The target is a DUF4437 domain-containing protein from Gammaproteobacteria, or possibly one domain of it: MKKFILLIASIIFSQALHAADDIKSVVLKEEKKQFVTVMDPIQFADVYGDASTKSYGRFGKFPANFETPMHVHSHGYRAIVVKGLMTNPFGDEKNAPVMKPGSFWSVKAGDNHKTACVSDVSCEFFVYSEHSFDFKVVDEK

Our binder is a nanobody, and we rank a series of its variants, beginning with this sequence: QLQLVESGGGLVQAGGSMRLSCAASRNVIGLEFGWHRQAPGKQRELVAKIYDGKTYYADSVKGRFTISRDNTKNTVYLQMNSLKVEDTAVYYCAAIEFLSMTIWWGQGTQVTVSS

Predicted structure:
Amino acid sequence: MKKFILLIASIIFSQALHAADDIKSVVLKEEKKQFVTVMDPIQFADVYGDASTKSYGRFGKFPANFETPMHVHSHGYRAIVVKGLMTNPFGDEKNAPVMKPGSFWSVKAGDNHKTACVSDVSCEFFVYSEHSFDFKVVDEK
Amino acid sequence: QLQLVESGGGLVQAGGSMRLSCAASRNVIGLEFGWHRQAPGKQRELVAKIYDGKTYYADSVKGRFTISRDNTKNTVYLQMNSLKVEDTAVYYCAAIEFLSMTIWWGQGTQVTVSS
């Protein structure tokens, strides 16, 4: 009788410890990116997850010399510059650092910011978030 | 999650017509819908889109294709007239939610136009 009870407990513990991981083993070649305009002129190419899941990864693309409006997110994200020169000023910052390819930035939930491509060539970046994406414009005028 | 299921593809003679449907699994008010296509060995291209009663068409299909939506059925349509062999492709339905910048894709439906 004790041996059967131990087997049941092991099965329950095993299942309780395996939370679902929605990341799949994948390679995405450069030429297989599928950029879609999601808010003109901003484009994304999804790699894994989607905005309705808890986590996602996607490439973003800005045209040359483009800046977002001031905005916030309900959840933070992390990003790496892949191509071009970018800035990410917070609040009313006037002289945000220029980010070259390989640069990193992150945004905390609720922080007012803009994101810009400041080069004469288009910019590309990779964004990772553990939570659903949102985008709320903040009108300060 | 939103699921999109395309239907209505198949084989058609050049000069013929075909209607594609895209059924959404839930309420689609506030979403942009688009049809994209991918011919063998080519990049996926936007064919038509509809948002807030406004439409866009690629130059290659303008005047021949019509996108429409029925929000009561959560369905988007692509009416394709005067079909050409170069319209042969897998056609994909896509939906975009602008507030979350979320993109959903269907699995695609094959359209083959024979001469």

Let's look at the site. The target's strands present a hydrophobic patch, including V36, V38, M39 and F44, with charged D46 and R58 nearby. Its loops add Q34, the stretch from D50 to S52, and F133 to F135. The nanobody meets this surface mainly through its CDR3 loop. Numbering runs sequentially along each chain, without an antibody scheme.

Every structure and outcome here is computed, and nothing is measured at the bench. Each step makes one swap in the template, meaning the best design so far.

## Step 1: L99K

We begin in CDR3, where L99 only grazes the target's D134 and F135. With lysine there, predicted affinity rises sharply. K99 rests against target D134 and makes a backbone-to-backbone hydrogen bond with F135. The backbone of binder S100 also gains a bond to target R58, while binder I96 loses target V36. A positive side chain plausibly suits the acidic neighbor better than leucine does. L99K joins the template.

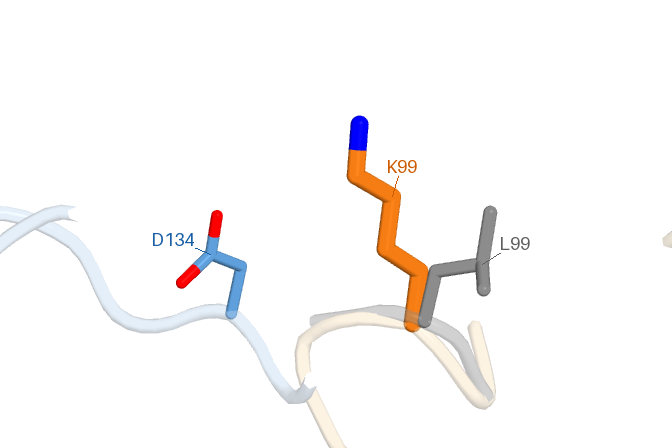
L99K beside target D134, with the old side chain in gray, the new one in orange and the target in blue. Throughout, dashed lines are the polar contacts of just the one model drawn; the discussion ignores those that don't recur across predictions.

## Step 2: S100E

Next door, binder S100 touches target S52 and hydrogen-bonds to R58 through its backbone. Swapping in glutamate is predicted to diminish binding greatly. The variant cannot be placed reliably on the target, so we can only suspect that a long, charged side chain fits poorly. We keep serine.

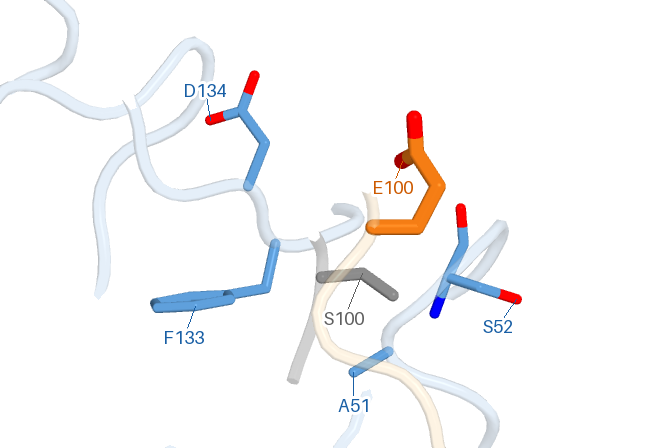
S100E laid onto the template's pose, near target A51, S52, F133 and D134.

## Step 3: S100T

Now the same serine, beside target S52 and R58, becomes threonine. Predicted affinity decreases. T100 just brushes target R58, F133 and D134, without the S52 contact or the backbone hydrogen bond. The hydroxyl is still there, so the added methyl branch may be what unsettles the loop. Serine stays.

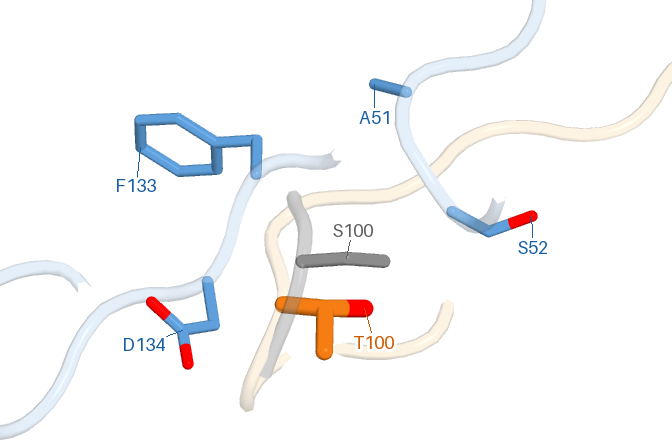
S100T with target A51, S52, F133 and D134.

## Step 4: S100A

What about alanine, which strips the hydroxyl from the serine lying against target S52? Predicted affinity falls steeply, and no dependable pose emerges. Bulk cannot be the trouble here, which suggests that the hydroxyl itself matters. The template is unchanged.

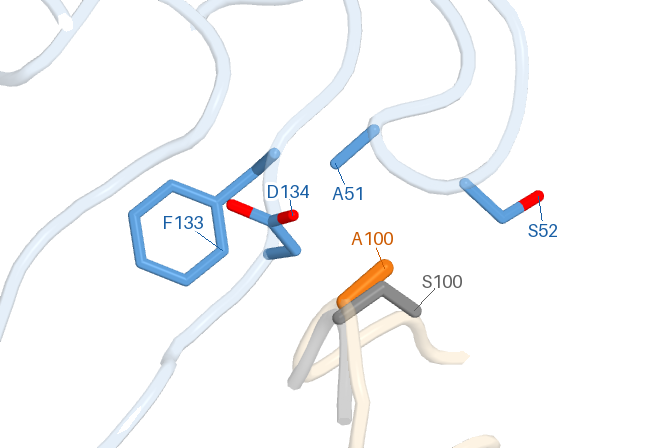
S100A among target A51, S52, F133 and D134.

## Step 5: I96L

Binder I96 leans on target V38, and we exchange it for its isomer, leucine. This is predicted to destabilize the complex severely. The pose is too uncertain for us to read contacts. Both residues are hydrophobic, so shape is the likely issue, perhaps isoleucine's branch close to the backbone. We keep I96.

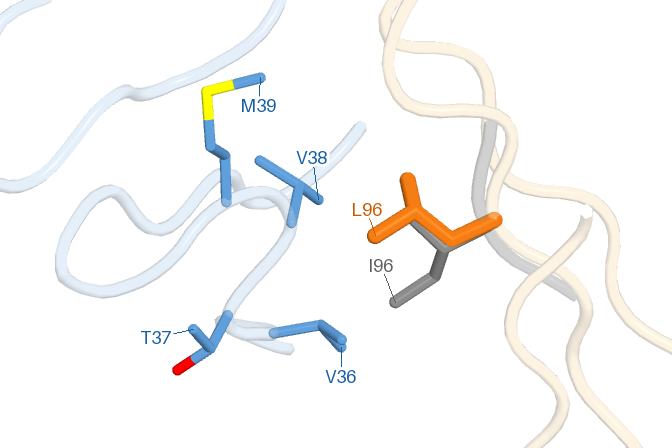
I96L laid onto the template's pose, alongside target V36, T37, V38 and M39.

## Step 6: T102R

Binder T102 sits against target S52 and hydrogen-bonds to its backbone. Arginine brings a large decrease in predicted affinity, with no trustworthy placement of the nanobody. Its long, charged chain probably cannot reproduce threonine's close polar contact. Threonine remains.

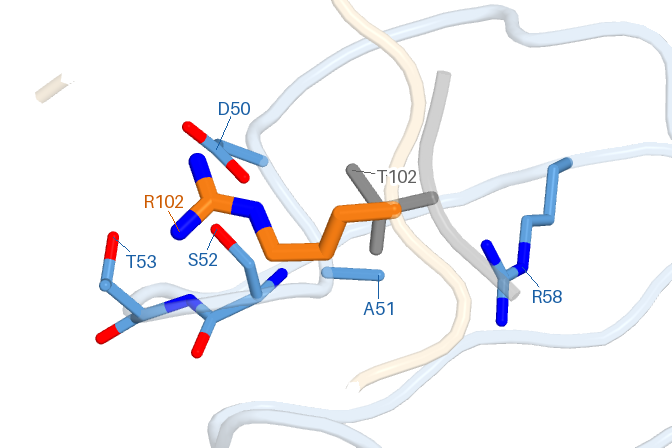
T102R laid onto the template's pose, near target D50, A51, S52, T53 and R58.

## Step 7: I103P

In the template, I103 touches target V36. Proline in its place is predicted to boost binding greatly. P103 reaches target V36, V38 and D46. Binder I96 also regains V36, and the nanobody's framework R44 forms a hydrogen bond with target Q34. Proline's ring restricts the backbone, and may hold CDR3 in a shape that matches the strands. We carry I103P forward with L99K.

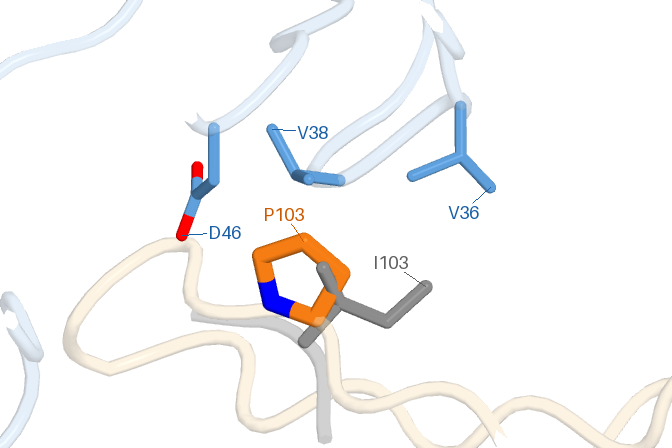
I103P with target V36, V38 and D46.

## Step 8: S100L

On this template, S100 still meets target S52 and R58. With leucine, predicted affinity falls a long way. L100 only skims target S52, R58, F133 and D134, and binder R44 and I96 lose target Q34 and V36, respectively. New hydrogen bonds, from binder Q43 to the backbone of target E31 and from binder T102 to target R58, do not compensate. The larger side chain seems to shift the whole fit, and we keep serine.

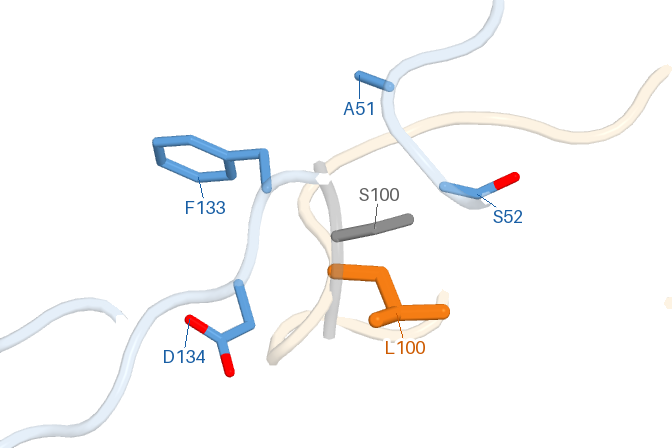
S100L near target A51, S52, F133 and D134.

## Step 9: P103L

Binder P103, which spans target V36, V38 and D46, now becomes leucine. The swap is predicted to destabilize the complex strongly. L103 retains only V36, and binder I96 loses its own contact there. We saw this pattern with isoleucine, so proline's geometry probably counts for more than hydrophobic bulk. Proline stays.

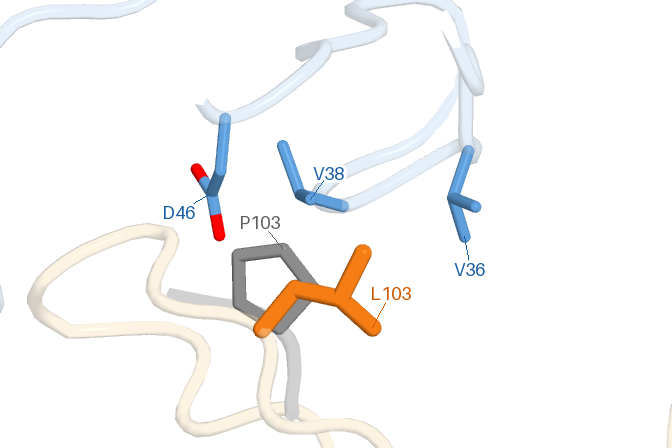
P103L beside target V36, V38 and D46.

## Step 10: F98N

Binder F98 lies over target V38 and M39. When it becomes asparagine, predicted affinity decreases sharply. N98 hardly reaches either residue. A small polar amide is presumably poor cover for a greasy surface, so the aromatic ring remains in the template.

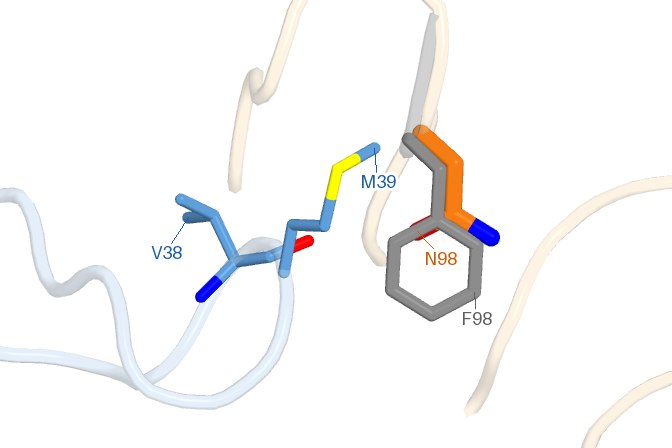
F98N with target V38 and M39.

## Step 11: S100A

We return to alanine at binder S100, beside target S52 and R58, this time with P103 present. Predicted affinity again falls steeply. A100 keeps both of serine's interactions, but binder T102 loses its hydrogen bond to the backbone of target S52. The serine hydroxyl may therefore help arrange neighboring parts of the loop. We retain it.

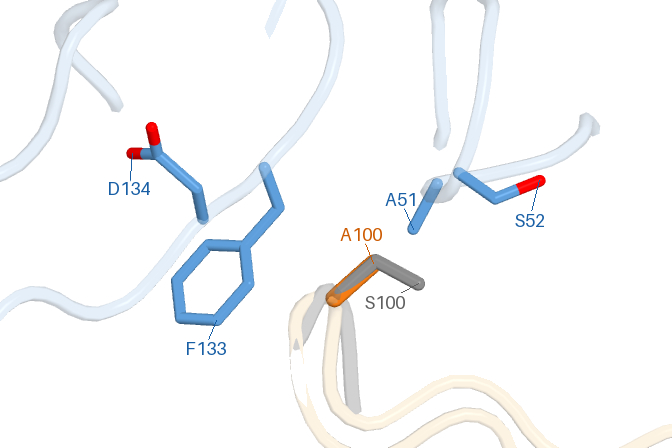
S100A shown with target A51, S52, F133 and D134.

## Step 12: M101V

Binder M101 nestles among target V38, M39, I42, F44, F133 and F135, with its backbone bonded to R58. Valine here is predicted to diminish binding severely, and it yields no reliable pose. A short, branched side chain likely cannot fill the pocket that flexible methionine reaches into. M101 stays.

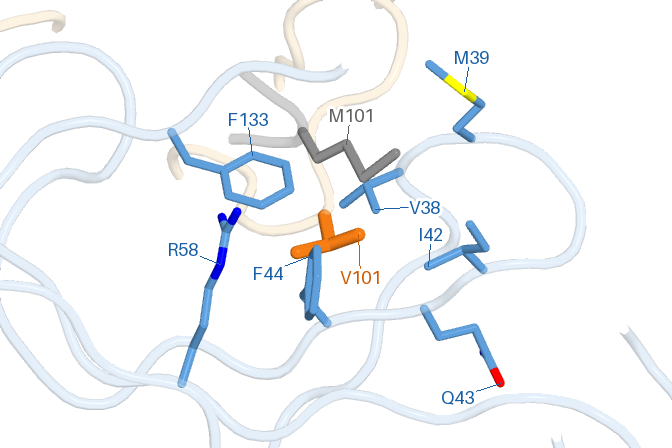
M101V laid onto the template's pose, among target V38, M39, I42, F44, R58 and F133.

## Step 13: T102R

Arginine again replaces binder T102, the partner of target S52, now in the proline-containing template. Once more predicted affinity decreases greatly, and the pose is uncertain. Seeing this in both backgrounds suggests a local mismatch with the target loop. We keep threonine.

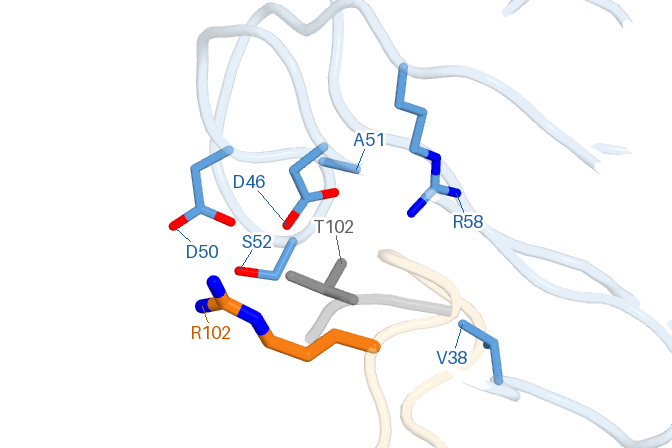
T102R with target V38, D46, D50, A51, S52 and R58.

## Step 14: F33M

Over in CDR1, binder F33 has no consistent contact with the target. Methionine there is predicted to stabilize the complex. M33 has no consistent contact either, so the contacts don't explain the gain. An effect on the nanobody's internal packing is possible, but that is a guess. F33M enters the template.

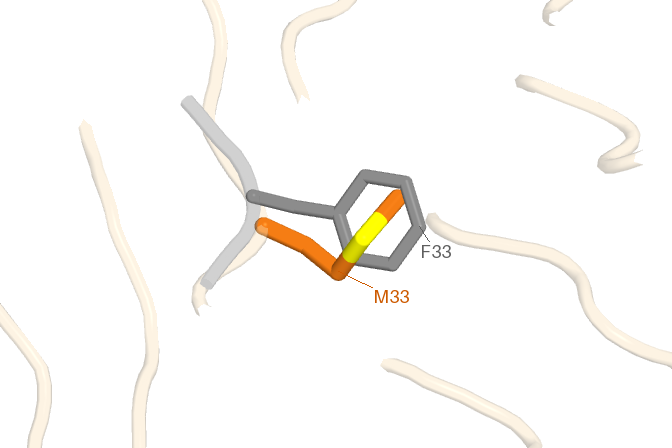
F33M, with no target residue near enough to be drawn.

## Step 15: T102N

Binder T102, still bonded to the backbone of target S52, becomes asparagine. Predicted affinity holds about level. N102 touches target A51 and S52 and bonds to the A51 backbone instead. Binder W104 gains a hydrogen bond to target D50, while binder I96 loses target V36. Another compact polar residue can apparently do this job, but with no clear gain the template keeps threonine.

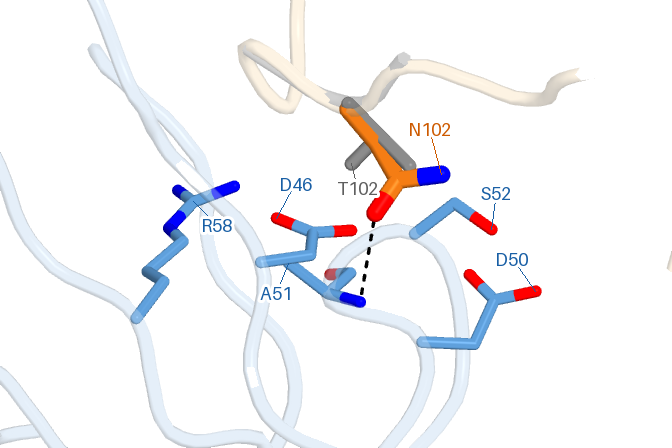
T102N near target D46, D50, A51, S52 and R58.

## What this target wants

The best design combines L99K, I103P and F33M, with a confidently modelled interface and far higher predicted affinity than the start: QLQLVESGGGLVQAGGSMRLSCAASRNVIGLEMGWHRQAPGKQRELVAKIYDGKTYYADSVKGRFTISRDNTKNTVYLQMNSLKVEDTAVYYCAAIEFKSMTPWWGQGTQVTVSS

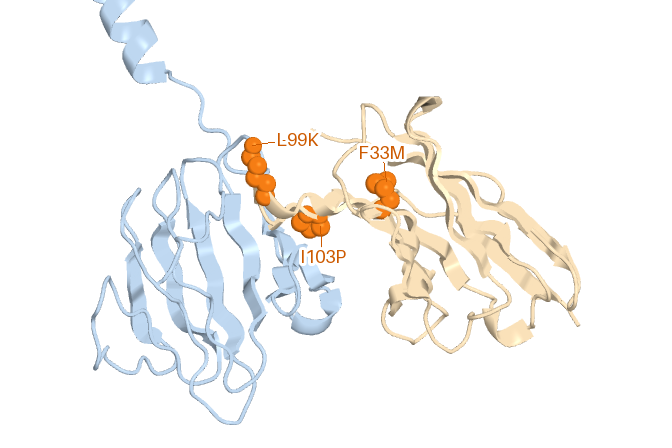
The whole final complex, with the target in pale blue, the binder in pale orange and the side chains that differ from the start as orange spheres.

The predictions favor a CDR3 that covers the target's hydrophobic strands with particular shapes: long, flexible M101 in the pocket, aromatic F98 over target V38 and M39, and I96 and P103 against target V36 and V38. Framework R44 and W105 add contacts at target Q34 and V36, respectively. Away from the interface, methionine is preferred to phenylalanine at binder position 33.

Around that core, they favor lysine at binder position 99, near target D134 and F135, serine at 100, and threonine or asparagine at 102 to bond with the target's loop backbone. They argue against every replacement tried for S100, arginine at 102 and asparagine at 98. They also warn against treating hydrophobic residues as interchangeable, since leucine at 96 or 103 and valine at 101 each carry a large predicted cost.